# Mutating a minibinder against a Streptomyces TFIIB-like protein

The target was a TFIIB-like protein from Streptomyces.

Target sequence: MIWCPRCDQGWIIPARVLGRSDTFLLCRECDTVWVDCEPHAGPPFLILEEYLARFGLDGLWSNIELLDRSPDA

Starting binder: QLRYERTVEKGPNGEIYRVRLYDEAEEVDAVAIIYFDKVEGVWRVEVDVDGRERVETAPTRDEARQIARDTFYLMYKAARQ

Here is the predicted structure of the unmutated complex.
């Protein structure tokens, strides 16, 4: 589990685009996405809406699968 | 670019987990309140975007947070159309 360096509000978790093999890291709190790199605090930032648009999808969490959910409340 | 801010408040059913949504391109006043309803045994999500309200429920806090985020997103996008 990696604490989000951008927003300092939550955990970064792995996720997958539904129906595809594409995986990425997602901050649960600020929607920042990192693809094929380590999470970092500095720009440029990629957000979930922008990433999912590449696949023709709305920026909804219902379009992704969370792969390693923390049991936090 | 969307940005969320969070606070925790005391409420009648324990703690209220208040979430605000900001968009750098324009100011949007959006708030969600997430709390456990002890009578119904479910988490409630109350979302207000620019004065429009929606109430949802979820079986867990984590699912309630997901619903709040997606409800914000959908209501926000609808208001911009």
């Amino acid at each position: 589990m990696i604490w989000c360096p951008r927003c300092d509000q939550g955990w970064i978790i792995p996720a997958r685009v539904l129906g595809r093999s594409d995986t990425f890291l997602l901050c649960r709190e600020c929607d920042t996405v990192w693809v094929d790199c380590e999470p970092h605090a500095g720009p440029p930032f990629l957000i979930l809406e922008e990433y999912l648009a590449r696949f023709g999808l709305d920026g909804l969490w219902s379009n992704i699968e969370l792969l390693d959910r923390s049991p936090d409340a | 670019q969307l940005r969320y801010e969070r606070t925790v408040e005391k409420g009648p059913n324990g703690e209220i987990y208040r979430v605000r949504l900001y968009d750098e391109a324009e100011e949007v006043d959006a708030v969600a309140i997430i709390y456990f309803d002890k009578v119904e045994g479910v988490w409630r999500v109350e979302v207000d975007v620019d004065g429009r309200e929606r109430v949802e429920t979820a079986p867990t806090r984590d699912e309630a947070r997901q619903i709040a985020r997606d409800t914000f997103y959908l209501m926000y996008k609808a208001a911009r159309q």

Every structure and binding outcome here came from computation rather than experiment.

## Round 1: Y to R at position 4, R to L at 6, R to H at 69, L to D at 74

These mutations gave a worse predicted binder. In the parent sequence, binder R6 and R69 formed salt bridges with target E29 and D31, while Y4 and L74 lay against target D31 and L60. The variant could not be placed reliably, perhaps because it removed both pairings and put a charge beside a leucine.

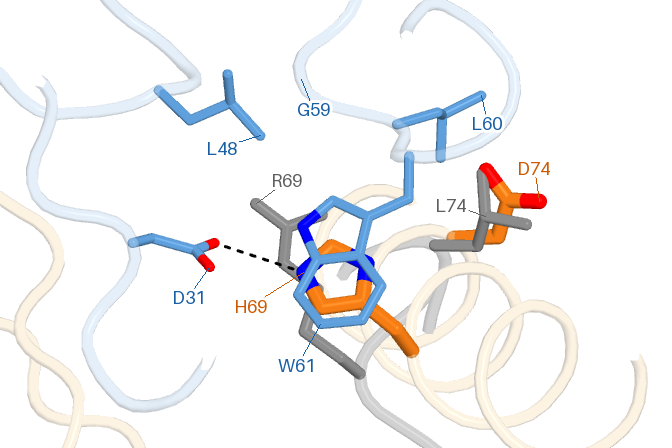
R to H at 69 and L to D at 74 near target D31, L60 and W61, with old side chains gray, new ones orange and target residues blue. Here and below, any dashes link polar atoms that lie close in one sampled model; a bond that most other predictions lack is treated as absent in the text.

## Round 2: Q to L at position 1, R to N at 20, A to G at 25, D to E at 62

Per the model, this set probably boosted affinity, and it became the parent sequence. Binder L1 still touched target I47 and added E50. Binder E62 kept the salt bridge to target R28 without sitting close to target D72, possibly easing repulsion. Positions 20 and 25 made no lasting contact.

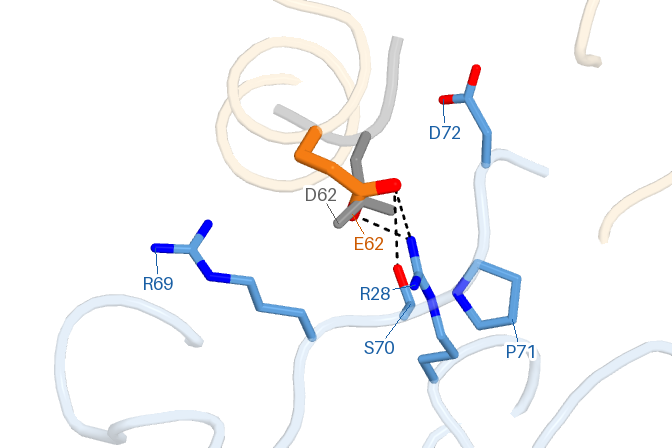
D to E at 62, near target R28 and D72.

## Round 3: R to F at position 3, D to E at 50

With these mutations, predicted binding roughly matched the parent sequence, which was retained. Binder F3 escaped a like-charge encounter with target R6 and rested on that residue and C30, but gave up target I47. The trade may have evened out. Position 50 stayed off the interface.

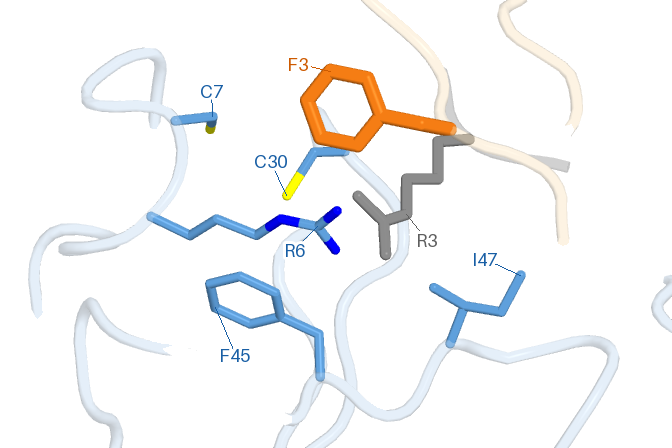
R to F at 3, near target R6, C30 and I47.

## Round 4: L to Q at position 1, R to F at 3, E to R at 5, E to L at 56

The result was a better predicted binder, and all four mutations were carried forward. Binder Q1 added hydrogen bonds to target E50 and the F45 backbone, which a leucine side chain cannot make. Binder F3 nestled against target R6, C7 and C30. Position 5 only grazed the target and 56 stayed clear, so Q1 and F3 were plausible contributors, though neither was isolated.

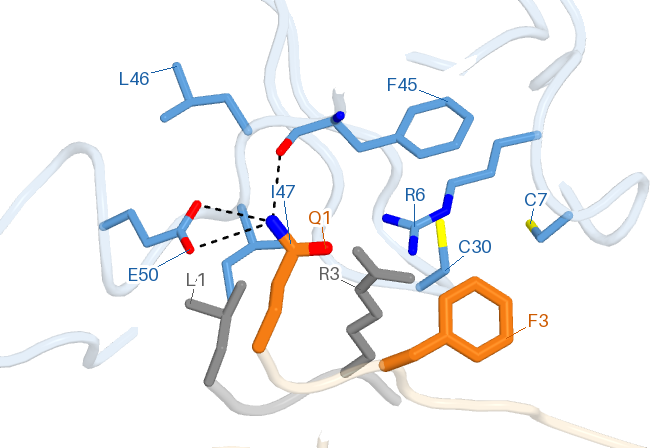
L to Q at 1 and R to F at 3, near target C7, C30, F45 and E50.

## Round 5: F to S at position 3, Y to F at 4, D to N at 70, L to E at 74

The model indicated that this set probably lowered affinity sharply, and it found no dependable arrangement. Binder D70 had hydrogen-bonded to the target backbone at W61 and S62, and L74 had touched target L60. Neutralizing that acceptor, charging a hydrophobic contact or losing the F3 ring could each have hurt.

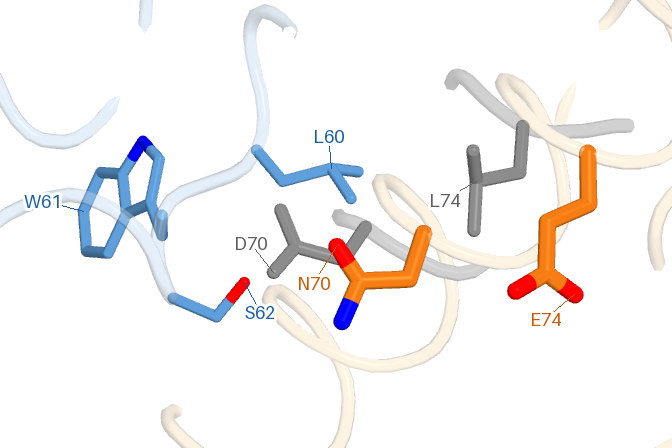
D to N at 70 and L to E at 74, near target L60, W61 and S62.

## Round 6: D to R at position 70, Y to R at 73

With both arginines in place, predicted binding fell far below the parent sequence, and the binding geometry was uncertain. Binder Y73 had covered target E49, G59 and L60, hydrogen-bonding to E49 and the G59 backbone. Arginine probably replaced neither that ring nor the acceptor oxygens of binder D70.

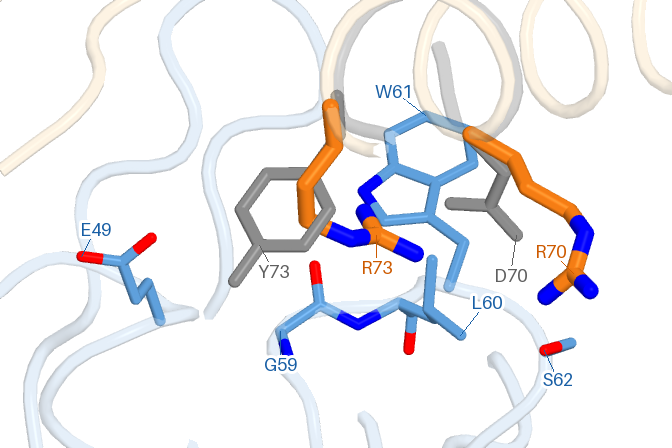
D to R at 70 and Y to R at 73, overlaid on the parent's pose near target E49, L60 and W61.

## Round 7: L to Y at position 2, R to W at 65, D to N at 70, Y to S at 73

This combination made a far worse predicted binder, with no trustworthy placement. It removed the charge pairing binder R65 with target E29, stripped away the Y73 ring and again altered D70. Any of these might have explained the drop.

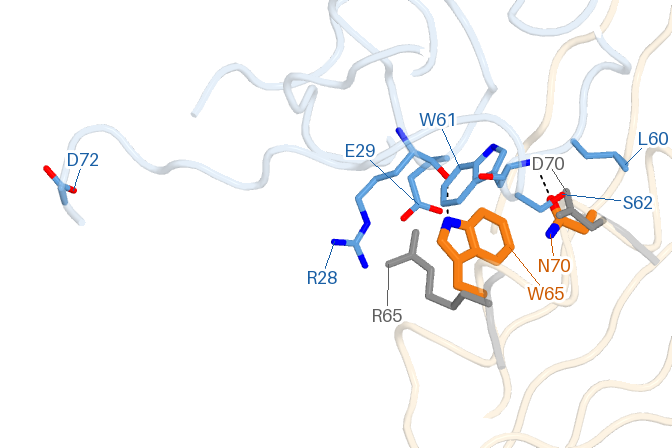
R to W at 65 and D to N at 70, near target E29, W61 and S62.

## Round 8: R to F at position 5, D to S at 23

Per the model, this pair probably lowered affinity. Position 5 remained marginal and 23 stayed off the interface. However, binder Q1 lost its hydrogen bond to target F45, and F3 lost target C7, suggesting an indirect disturbance.

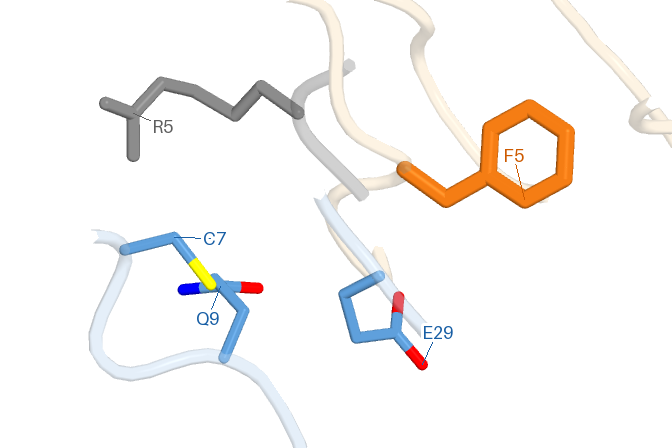
R to F at 5, near target C7, Q9 and E29.

## Round 9: Y to N at position 4, R to W at 65

Carrying these mutations, the binder was predicted to underperform the parent sequence by far. No reliable complex emerged. Asparagine probably could not cover target C30 and D31 as binder Y4 had, and tryptophan could not form the salt bridge to target E29.

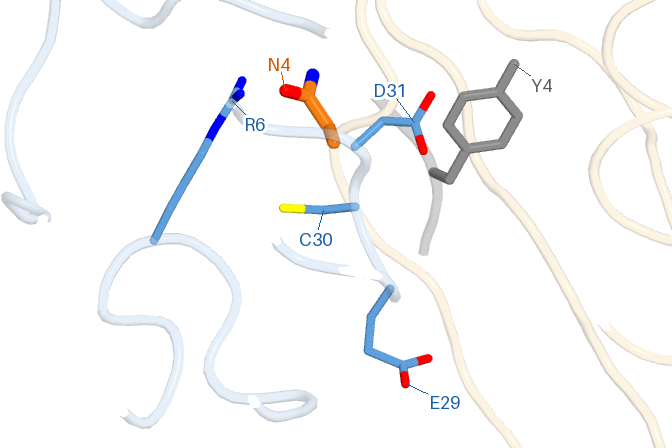
Y to N at 4, overlaid on the parent's pose near target C30 and D31.

## Round 10: L to V at position 2, F to K at 3

The pair yielded a much worse predicted binder. Neither new residue held a contact, and binder Q1 came away from target F45, I47 and E50. Since L2 had only brushed the target, the likelier cause was replacing a ring with a positive charge near target R6.

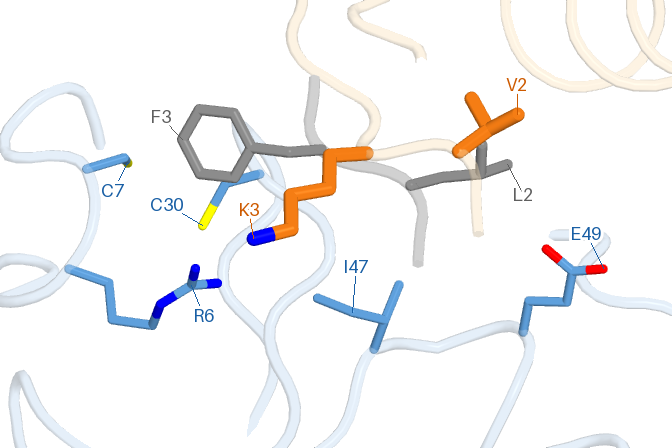
L to V at 2 and F to K at 3, near target R6, C30 and I47.

## Round 11: E to P at position 15, V to R at 55

By the model's estimate, these mutations probably raised affinity, and both entered the parent sequence. Neither position engaged the target before or after. Binder R61 gained a salt bridge to target D72, but the contacts did not explain how.

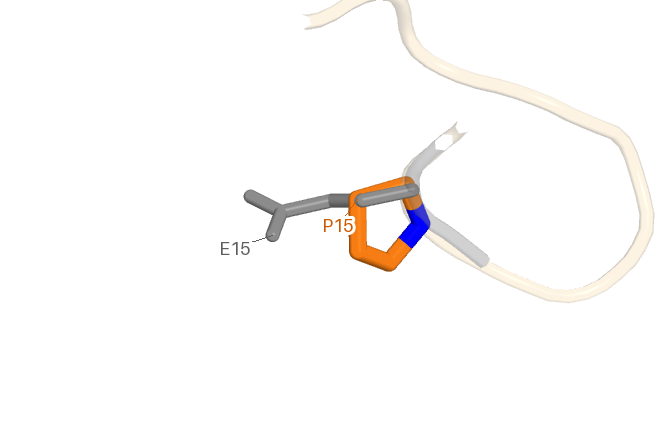
E to P at 15, with no target residue close enough to draw.

## Round 12: F to R at position 3, R to F at 5, E to D at 62, K to R at 77

With this set, predicted binding trailed far behind the parent sequence. Binder R3 hydrogen-bonded to the backbone of target R6, but brought like charges together and lost target C7 and C30. The shorter D62 lost its salt bridge to target R28. These seemed likelier causes than the peripheral F5, or R77, which still paired with target E49.

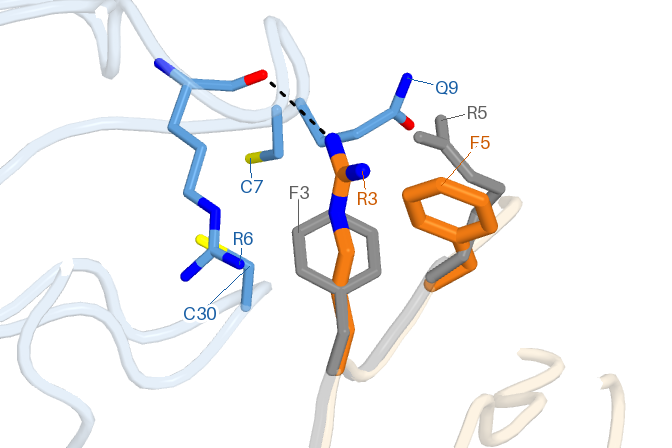
F to R at 3 and R to F at 5, near target R6, C7, Q9 and C30.

## Round 13: Q to D at position 1, R to K at 61, Q to N at 66, L to F at 74

The outcome was a far worse predicted binder. Binder D1 exchanged glutamine's hydrogen bonds for probable repulsion from target E50, and K61 lost the salt bridge to target D72. Binder N66 and F74 preserved contact with target W61 and L60, respectively.

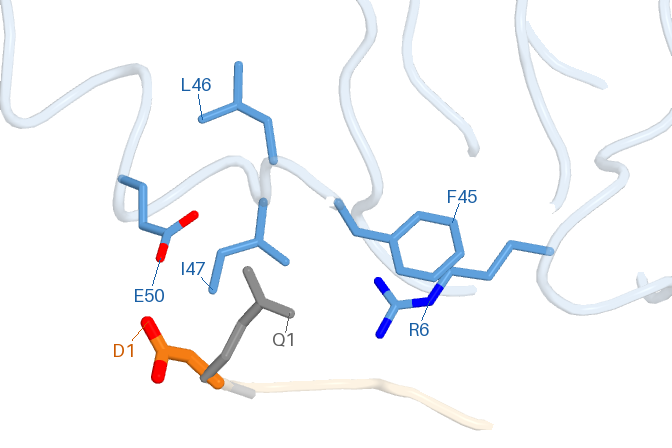
Q to D at 1, near target F45, I47 and E50.

## Round 14: L to Y at position 2, Y to L at 4, E to D at 62, R to F at 65

Per the model, these mutations probably cut affinity steeply. Binder L4 merely skimmed target E29 and C30, losing the backbone hydrogen bond to target Q9, and F65 forfeited the salt bridge to target E29. New packing between binder Y2 and target I47 apparently could not compensate.

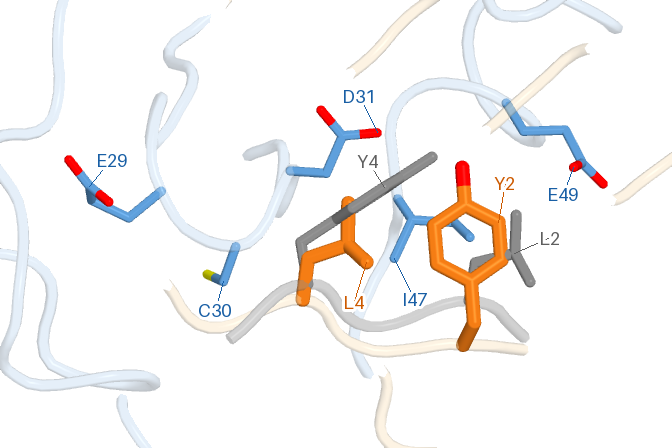
L to Y at 2 and Y to L at 4, near target C30, D31 and I47.

## Round 15: F to W at position 3, R to E at 5, E to D at 62

With these in place, the binder was predicted to fall well short of the parent sequence. The bulkier W3 kept target R6 and C30 but lost C7, E5 made no steady contact, and binder Q1 lost its bond to target F45. Binder D62 still paired with target R28. These modest shifts only partly explained so large a drop.

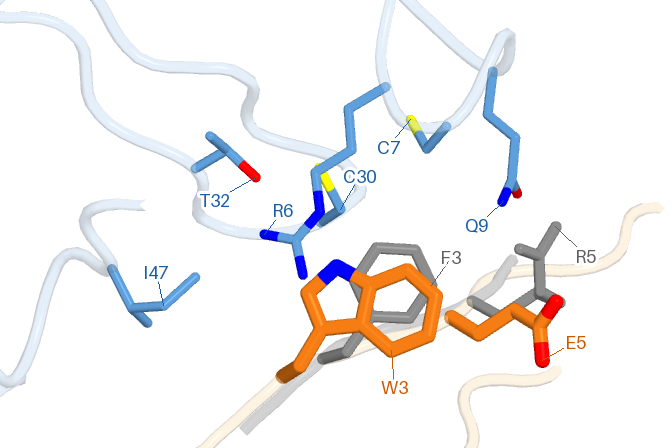
F to W at 3 and R to E at 5, near target R6, C7 and C30.

## Round 16: R to G at position 5, E to D at 24, R to H at 61

This set gave a better predicted binder and became the parent sequence. Binder H61 replaced the salt bridge to target D72 with a hydrogen bond, while D24 stayed off the interface. Binder R6 gained a hydrogen bond to the target E29 backbone, perhaps because the neighboring glycine let the strand adjust.

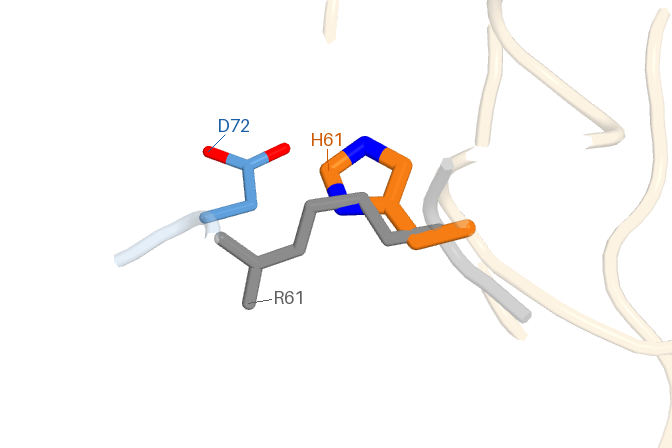
R to H at 61, beside target D72.

## Round 17: L to V at position 2, F to R at 3, E to D at 62, K to R at 77

According to the model, this set probably weakened affinity greatly. Binder D62 and R77 kept their salt bridges, but R3 only grazed target Q9 and C30, and binder Y4 lost its backbone hydrogen bond to target Q9. Removing the F3 ring was again a plausible cause.

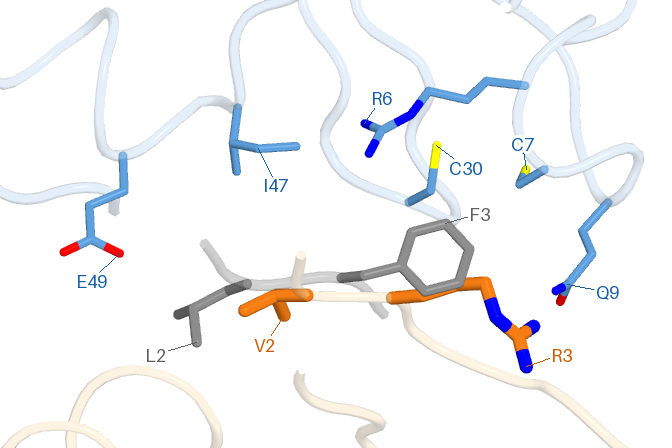
L to V at 2 and F to R at 3, near target R6, Q9 and C30.

## The final design

The best design came from round 16 and built on rounds 2, 4 and 11. Its predicted binding was far better than the starting binder's, with a confidently modelled interface.

Final sequence: QLFYGRTVEKGPNGPIYRVNLYDDGEEVDAVAIIYFDKVEGVWRVEVDVDGRERRLTAPTHEEARQIARDTFYLMYKAARQ

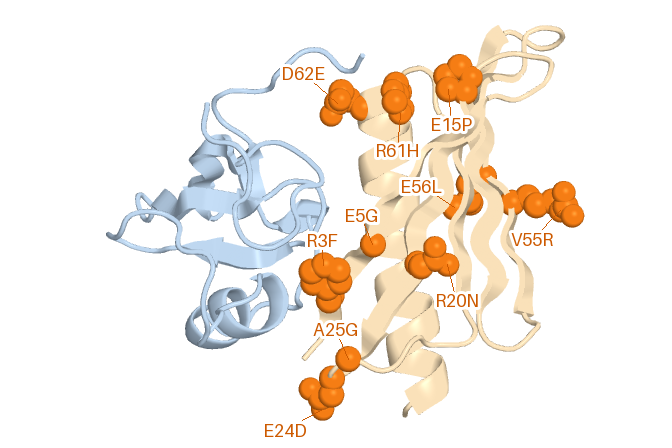
The final complex, with the target pale blue, the binder pale orange and side chains differing from the start as orange spheres.

## What this target wants from a binder

At the binder's N-terminus, the predictions favored a hydrogen-bonding Q1 beside target F45 and E50, phenylalanine at 3 against target R6, C7 and C30, and tyrosine at 4 over target C30 and D31.

They also favored complementary charges: binder R6 and R65 for target E29, R69 for target D31, K77 for target E49, and E62 for target R28. Binder H61 offered a polar partner to target D72. Around target G59 to S62, the preferred helix supplied Q66 for packing, D70 as a hydrogen-bond acceptor, an aromatic Y73 and a hydrophobic L74.

The predictions disfavored variants with acids at 1 or 74, replacements for F3, Y4, D70 or Y73, aromatics at 5 or 65, or a return to aspartate at 62. Because mutations always came in groups, each single-position preference remained an inference.